# Substitutions in a nanobody against TPR repeat-containing protein 03

The target was TPR repeat-containing protein 03 from Orientia tsutsugamushi.

Target sequence: MKNMCKKLAIILSLILLNTPAIVAEQSIQQNPIQDRAILAKEYFNIGSSFLRLKKYHEAIENFDIAIKYDPSYASAYNSKGIALADLGKSLEAVENYDLAIKYNPSYAGAYINKAVSYRKLRKTEEAII

Starting nanobody, numbered sequentially along the chain: QVQLVESGGGVVQPGRSLRLSCAASGFTIRFSVMGWYRQAPGKQRELVAYILILGSTTRYADSVKGRFTISRDNSKNTMYLQMNSLKPEDTAVYYCARQDPLSERFDYWGQGTQVTVSS

Predicted starting complex, target first:
């Protein structure tokens, strides 16, 4: 992420400053900005395909991109939580289910998934005791 | 390594058609937003068209809408620009480009292919 952020900043600066893309970019950059919801859904669908294949790390990468395009994308947070839970990362899964519930308080699946992961956390704590 | 290689440019008369190709390597175009830019002599580079990832969603600059069609063939890892009803003002070097999903900008470029529309 750190190297990608530096690369992003440099490339964005060069593209914005050096192209008539401000005029064509006014028509297309407003359109790509308006296309952010479509791209969020597309990356969510890619991540969901990886999740069905049990490729959890690849799923999480694509859900993170979907969330970058739409930070309020409840389904992406919930599905990231599922991938994290299947990796045995129950605390991180709960954090993502909480974000899914924050952005969609009616998300029944996220509440169920949170309860399952919370039960696993309680079992782990009981085993230590 | 990301590489983009454009081809299919040339000299054509007004009203004719050309099809540009962009062969990609080092990544799959299936999971990338791809676009075409052009730069006319003495002008700044402008975005002409782009295509989103999973659907057939395409966007075009007003100057080419209805005449140009962007497409891709994921099995060949190749993007196309079909340019119909060409005009002298379409004369430019055409570049294919890949958007980085983290930068949200087109940050990988080909070397370009010249399109010249003249009688």
């Amino acid at each position: 992420m750190k190297n990608m952020c530096k690369k992003l900043a440099i490339i964005l600066s060069l593209i914005l400053l050096n192209t008539p893309a401000i005029v064509a970019e006014q028509s297309i950059q407003q359109n790509p900005i308006q296309d952010r919801a479509i791209l969020a859904k597309e990356y969510f669908n890619i991540g969901s395909s990886f999740l069905r294949l049990k490729k959890y790390h690849e799923a999480i990468e694509n859900f993170d991109i979907a969330i970058k395009y739409d930070p309020s994308y409840a389904s992406a947070y919930n599905s990231k939580g599922i991938a994290l839970a299947d990796l045995g990362k129950s605390l991180e899964a709960v954090e993502n289910y909480d974000l899914a519930i924050k952005y969609n308080p009616s998300y029944a699946g996220a509440y169920i998934n949170k309860a399952v992961s919370y039960r696993k956390l309680r079992k782990t704590e009981e085993a230590i005791i | 390594q990301v590489q983009l290689v454009e081809s299919g440019g040339g000299v054509v008369q007004p009203g004719r058609s050309l099809r540009l190709s962009c062969a990609a390597s080092g990544f799959t175009i299936r999971f990338s937003v791809m676009g075409w830019y052009r730069q006319a002599p003495g002008k700044q580079r402008e975005l002409v068209a782009y295509i989103l990832i999973l659907g057939s969603t395409t966007r075009y600059a007003d100057s080419v809408k209805g005449r140009f069609t962007i497409s891709r063939d994921n099995s060949k890892n190749t993007m196309y620009l079909q340019m119909n009803s060409l005009k002298p003002e379409d004369t430019a070097v055409y570049y294919c480009a890949r958007q980085d999903p983290l930068s949200e900008r087109f940050d990988y470029w080909g070397q370009g292919t010249q399109v010249t529309v003249s009688s």

No measurements stand behind the structures or binding outcomes described here; all are computed predictions.

## V33W

The first variant put tryptophan in place of the binder's Val33, a CDR1 residue that grazed target Leu39. With this substitution, binding was expected to fall far below that of the starting design. The variant could not be placed reliably on the target, perhaps because the indole ring needed much more room than valine had occupied.

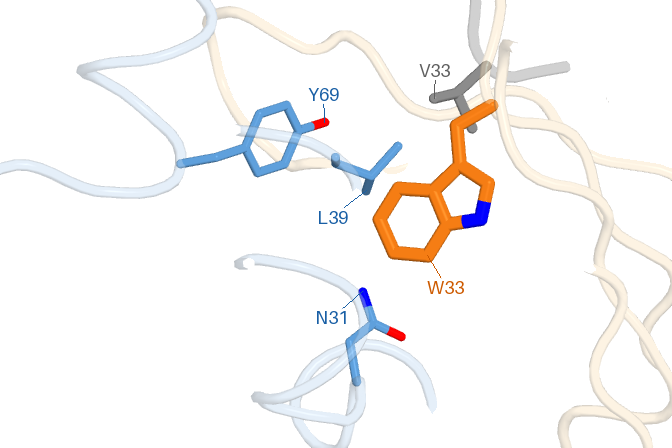
Close-up of V33W, with the old side chain in gray, the new one in orange and target Asn31, Leu39 and Tyr69 in blue. In every panel, a dashed line is a polar contact in that particular model; some don't hold up in repeat predictions, and the text doesn't count them.

## S103T

In the binder's CDR3, Ser103 had no consistent contact with the target and was changed to threonine. Predicted affinity stayed about where it was. The pose shifted, but Thr103 found no steady partner either, so its extra methyl group probably had little to act on. The substitution was not kept.

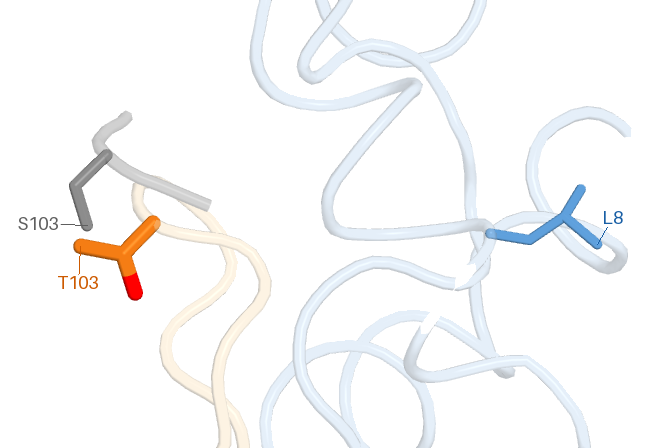
Close-up of S103T with target Leu8.

## R59Y

Tyrosine replaced the binder's Arg59, which formed a salt bridge from CDR2 to target Asp35. Here the substitution held modelled binding roughly steady. In a shifted pose, Tyr59 only brushed target Gln34, while binder Tyr50 gained a hydrogen bond to the backbone of Gln34. Either the salt bridge contributed little or the new arrangement made up for it. Arg59 was retained.

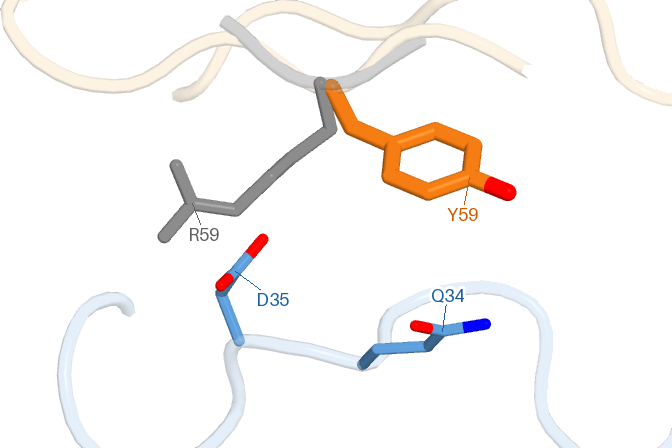
R59Y with target Gln34 and Asp35, the old binder laid onto the new pose.

## Y50E

The binder's Tyr50, in CDR2, lay against target Pro32 and hydrogen-bonded to target Asp35; this variant made it glutamate. The change amounted to a large downgrade in predicted binding and was dropped. No dependable pose emerged. A likely explanation was that glutamate gave up the aromatic surface while bringing a negative charge close to that of Asp35.

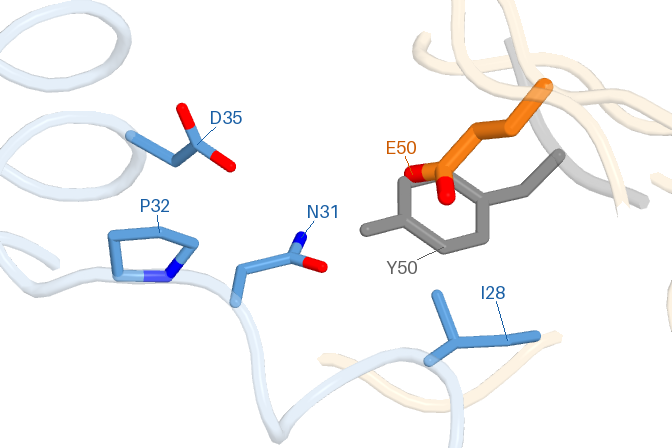
Close-up of Y50E with target Ile28, Asn31, Pro32 and Asp35.

## L102F

Leu102 in the binder's CDR3, which made only glancing contact with target Lys68, became phenylalanine. The variant was predicted to bind about as well as the best design so far, still the starting sequence. The pose moved and the ring settled against target Ile65, but this added hydrophobic contact brought no evident benefit, and leucine stayed.

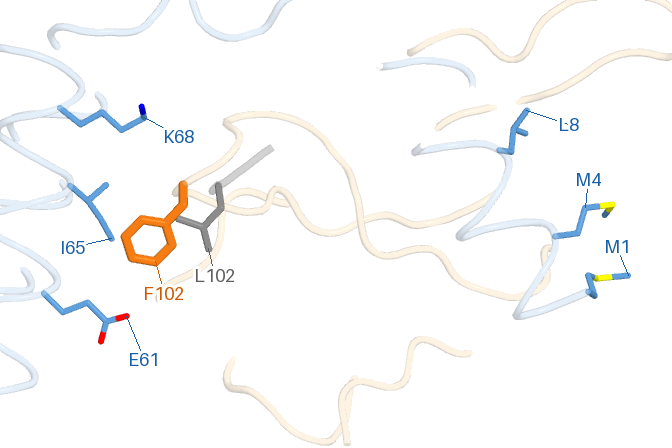
Close-up of L102F with target residues including Glu61, Ile65 and Lys68.

## L102I

The same binder leucine, with its light touch on target Lys68, was next changed to isoleucine. According to the model, recognition of the target probably remained intact. In an altered pose, the backbone of Ile102 hydrogen-bonded to Lys68, while binder Ile53 lost its contact with target Leu39. Gain and loss may have cancelled, and the substitution was not carried forward.

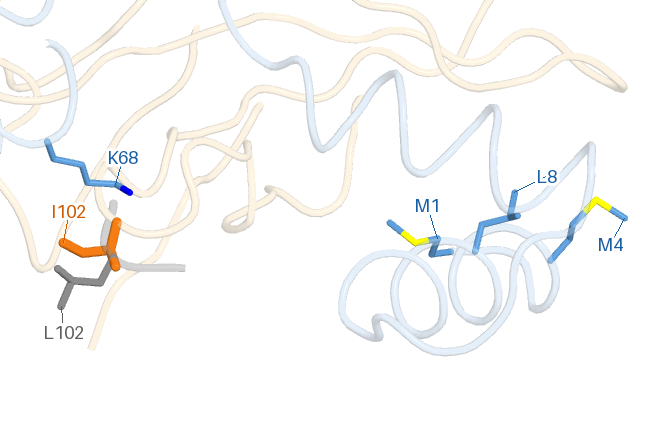
Close-up of L102I with target Met1, Met4, Leu8 and Lys68.

## L54P

Proline replaced the binder's Leu54, a CDR2 residue resting against target Glu42 and Ile46. Binding was expected to decrease relative to the best design so far, so leucine remained. The prediction gave no trustworthy pose. Proline restricts the backbone and has no amide hydrogen to donate, and either property could have disturbed the way this loop met Glu42.

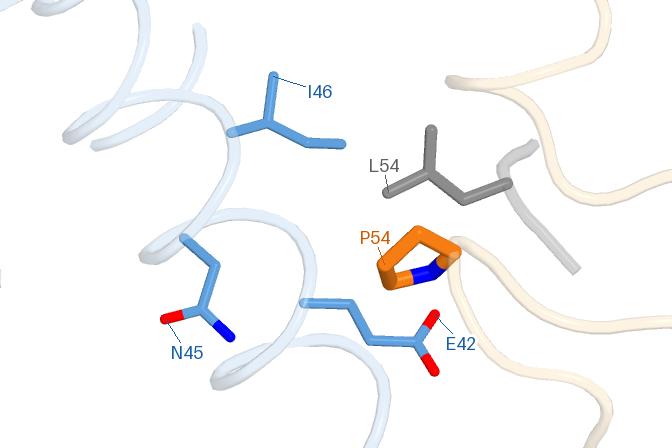
Close-up of L54P with target Glu42, Asn45 and Ile46.

## S103P

Proline was also tried at the binder's Ser103, which lacked a stable partner on the target. Computed affinity was essentially unchanged, and serine was kept. Pro103 made no lasting contact, although a shift in pose brought binder Tyr37 against target Ile28 and binder Leu102 against target Ile65. Together with S103T, this suggested that the interface asked little of this side chain.

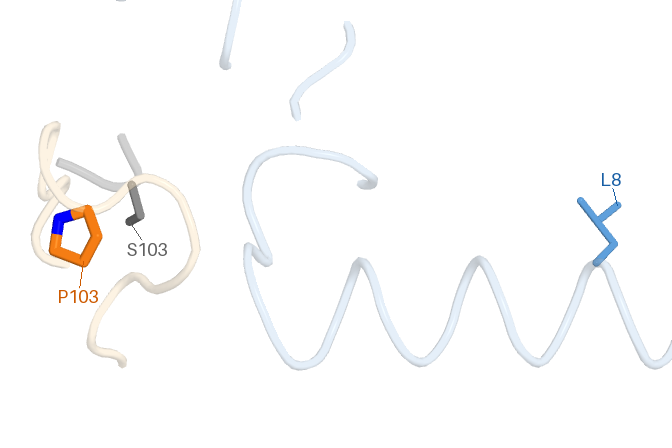
Close-up of S103P with target Leu8.

## R105Y

The binder's Arg105, in CDR3, skimmed target Ile11 and Gln29 and was exchanged for tyrosine. Here the substitution left predicted binding about level, and it was not adopted.

Tyr105 lay against target Ile28 and Gln29 and hydrogen-bonded to the latter, and binder Arg59 gained packing against target Asp35. However, the shifted pose cost the binder its Ile53 contact with target Leu39, its Gly55 backbone hydrogen bond to target Glu42 and its Glu104 salt bridge with target Lys68. A better local fit seemed to have been paid for elsewhere.

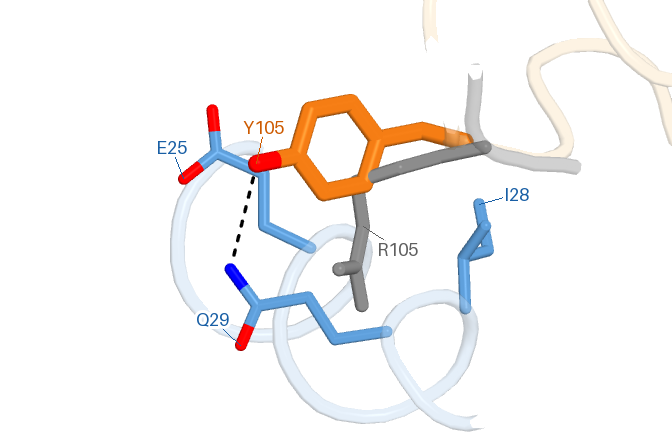
R105Y with target Glu25, Ile28 and Gln29, the old binder laid onto the new pose.

## E104Y

Tyrosine replaced Glu104 in the binder's CDR3, which formed salt bridges with target Arg36 and Lys68 and leaned against target Lys68 and Tyr69. This counted as a neutral substitution for modelled binding, and glutamate stayed. The pose shifted and the salt bridges disappeared, but Tyr104 still lay against Lys68 and Tyr69. Covering that surface may have mattered more than pairing charges, which often yields little when water competes for them.

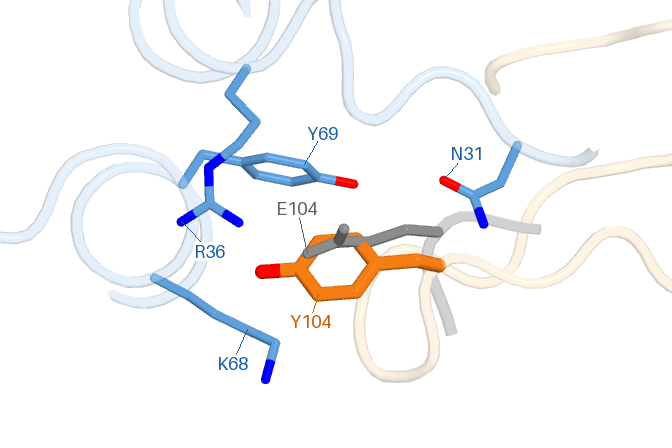
Close-up of E104Y with target Asn31, Arg36, Lys68 and Tyr69.

## Q99R

The binder's Gln99, a CDR3 residue in marginal contact with target Leu39 and Tyr69, became arginine. The variant was predicted to bind more tightly than the best design so far and took its place. Arg99 itself only grazed Leu39. The pose shifted, but the contacts did not explain the improvement.

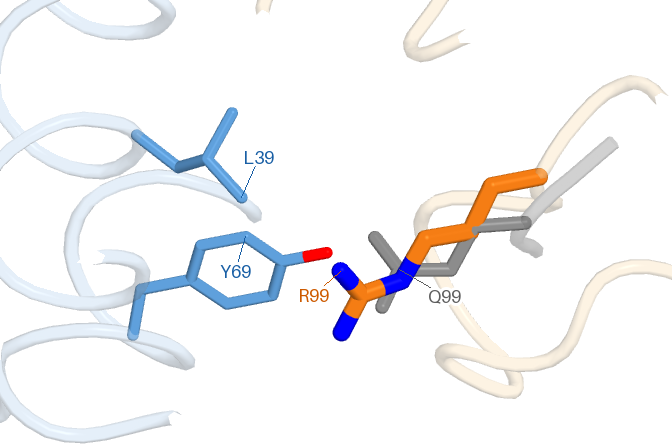
Close-up of Q99R with target Leu39 and Tyr69.

## G55I

In the design now carrying Q99R, isoleucine replaced Gly55 of CDR2, whose backbone hydrogen-bonded to target Glu42. By the model's account, this probably impaired recognition severely, and glycine was retained. No convincing pose was found. Glycine can adopt backbone angles that are unfavorable for a branched residue, so isoleucine may have distorted the loop or simply crowded the target helix.

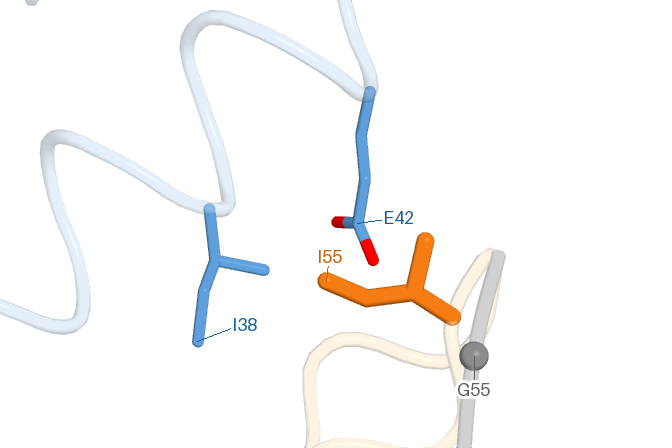
G55I with target Ile38 and Glu42, the variant laid onto the earlier design's pose.

## V33S

The binder's Val33, which by now sat against target Leu39, was changed to serine. Binding was expected to drop sharply relative to the best design so far, and the variant was discarded. Its placement on the target was uncertain. Since both bulky tryptophan and small, polar serine fared badly, the position appeared to need a compact hydrophobic side chain.

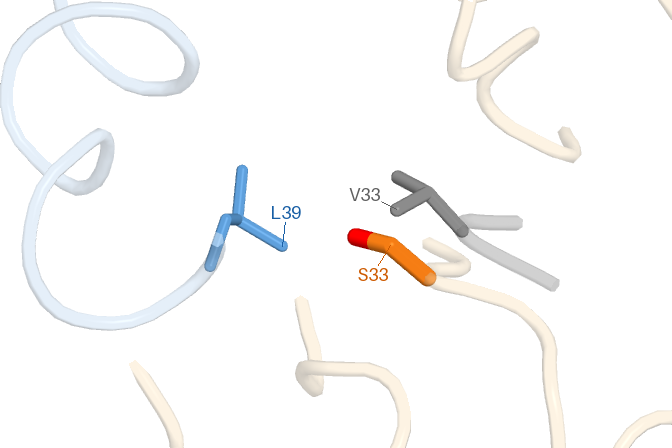
Close-up of V33S with target Leu39.

## I53K

Lysine replaced Ile53 in the binder's CDR2, which nestled against target Leu39 and Tyr43 and hydrogen-bonded through its backbone to target Glu42. Predicted affinity fell steeply, so isoleucine stayed. There was no reliable pose to inspect, but placing a charged amine on this largely nonpolar patch would plausibly have stripped it of water with little compensation.

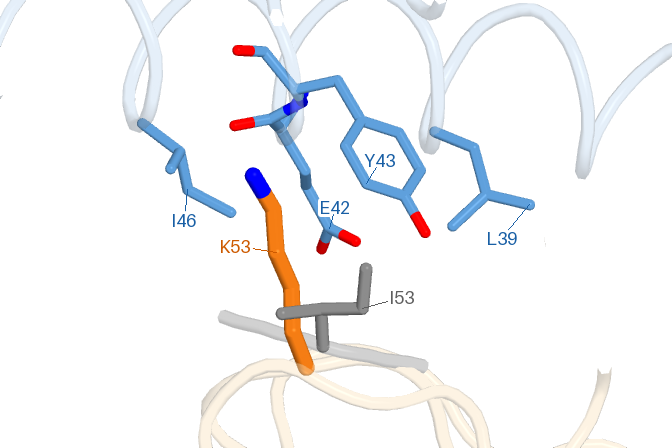
I53K with target Leu39, Glu42, Tyr43 and Ile46, the variant laid onto the earlier design's pose.

## E104M

The binder's Glu104, still salt-bridged to target Arg36 and Lys68 and resting on Lys68 and Tyr69, became methionine. Here computed binding held about steady, and the substitution was not kept. Met104 preserved the packing against Lys68 and Tyr69, while binder Ile53 traded packing against target Leu39 for target Glu42. As with tyrosine, an uncharged side chain able to reach the same surface seemed sufficient.

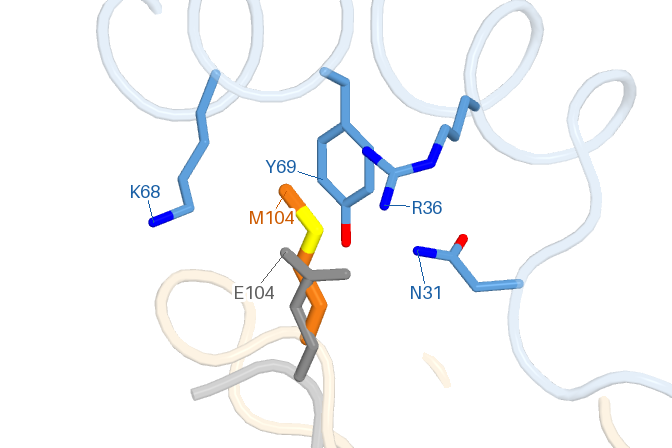
Close-up of E104M with target Asn31, Arg36, Lys68 and Tyr69.

## L54S

Serine replaced the binder's Leu54, which at this stage touched target Glu42 and Ile46 and made a backbone hydrogen bond to Glu42. The substitution was an upgrade to predicted binding and joined Q99R in the best design so far.

Ser54 kept the backbone bond and added a side-chain hydrogen bond to Glu42. Binder Phe31 gained contact with target Phe50, and binder Ile53 with target Glu42 and Ile46, although binder Val33 and Ile53 lost their packing against target Leu39. A small hydroxyl group probably suited the carboxylate better than leucine did and, unlike proline, left the backbone free to fit.

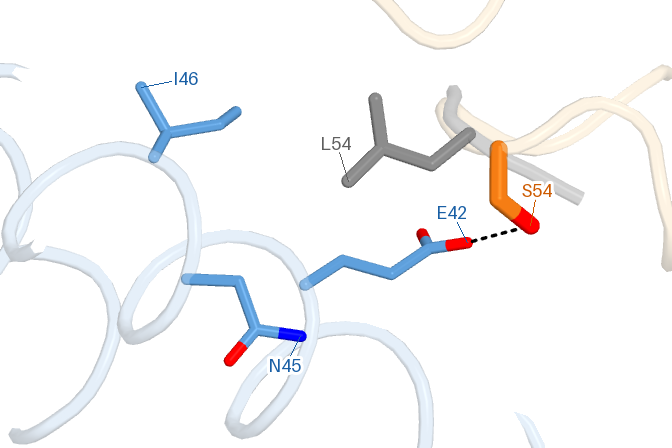
Close-up of L54S with target Glu42, Asn45 and Ile46.

## L52D

The binder's Leu52, in CDR2, lay across target Asp35, Ile38 and Leu39 and was changed to aspartate. The variant was predicted to bind far less tightly than the best design so far and was set aside. It had no well-defined pose. Aspartate likely removed hydrophobic packing while placing a negative charge near the target's acidic Asp35 and Glu42.

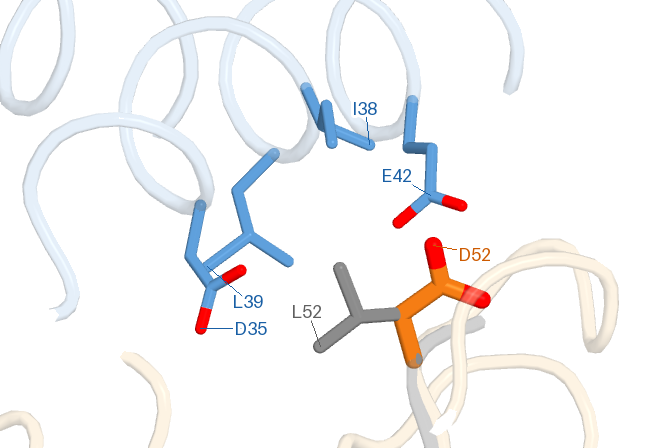
L52D with target Asp35, Ile38, Leu39 and Glu42, the variant laid onto the earlier design's pose.

## I53L

Leucine replaced the binder's Ile53, then in contact with target Glu42, Tyr43 and Ile46 and hydrogen-bonded through its backbone to Glu42. According to the model, this probably enhanced recognition of the target, and it was carried forward. Leu53 kept the same partners, while binder Phe31 gained a backbone hydrogen bond to target Tyr43 and binder Val33 returned to target Leu39. Unlike lysine, leucine preserved the hydrophobic character, and its different branching may have let CDR1 settle closer.

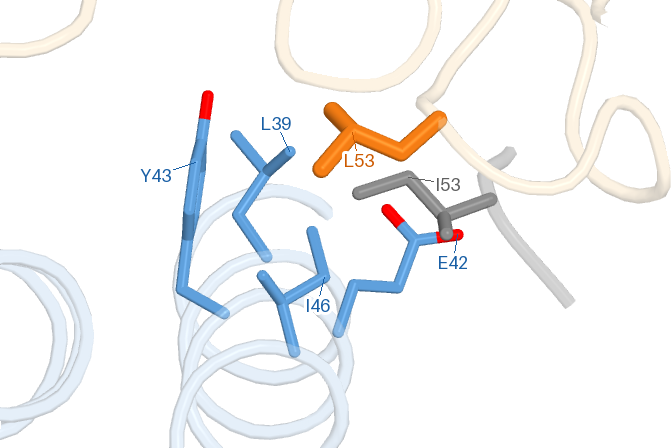
Close-up of I53L with target Leu39, Glu42, Tyr43 and Ile46.

## The design carrying I53L, L54S and Q99R

The best design overall combined I53L, L54S and Q99R. Its predicted binding was far better than that of the starting nanobody, and its interface was modelled with moderate confidence.

Final sequence: QVQLVESGGGVVQPGRSLRLSCAASGFTIRFSVMGWYRQAPGKQRELVAYILLSGSTTRYADSVKGRFTISRDNSKNTMYLQMNSLKPEDTAVYYCARRDPLSERFDYWGQGTQVTVSS

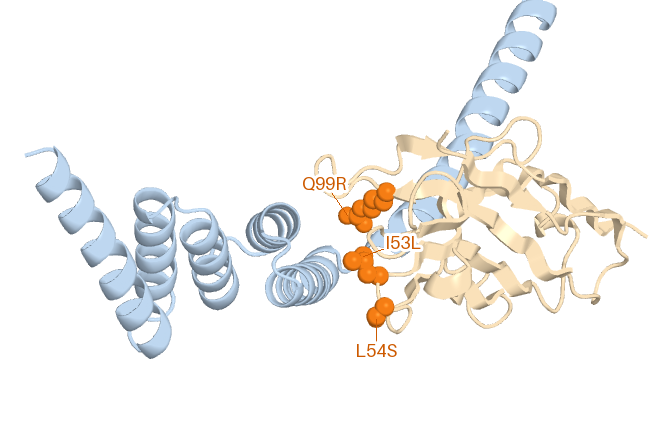
The whole final complex, with the target in pale blue, the binder in pale orange and the side chains from I53L, L54S and Q99R as orange spheres.

## What the predictions favored for this target

The most sensitive binder positions lay in CDR1 and CDR2, facing the target's helical surface from Asp35 to Phe50. The predictions favored compact, hydrophobic Val33 against target Leu39, Leu52 against target Ile38 and Leu39, and Leu53 against target Tyr43 and Ile46. The target's acidic residues were well served by hydrogen-bond donors: binder Tyr50 for Asp35, and the Ser54 hydroxyl and CDR2 backbone for Glu42. Glycine was preferred at binder position 55. Binder Phe31 covered target Ile46 and Phe50, though it was never varied.

CDR3 met the target around Ile65, Lys68 and Tyr69, through binder Pro101 (also untested), Leu102 and Glu104, and it was more tolerant. Position 104 accepted charged or uncharged side chains that kept its packing, and the substitutions at 102, 103 and 105, like that at 59 in CDR2, made little difference. Arginine was favored at binder position 99 for reasons that remained unclear.

The changes to avoid, on these predictions, were a much larger or a small polar residue at binder position 33, negative charge at 50 or 52, lysine at 53, proline at 54 and a bulky branched residue at 55.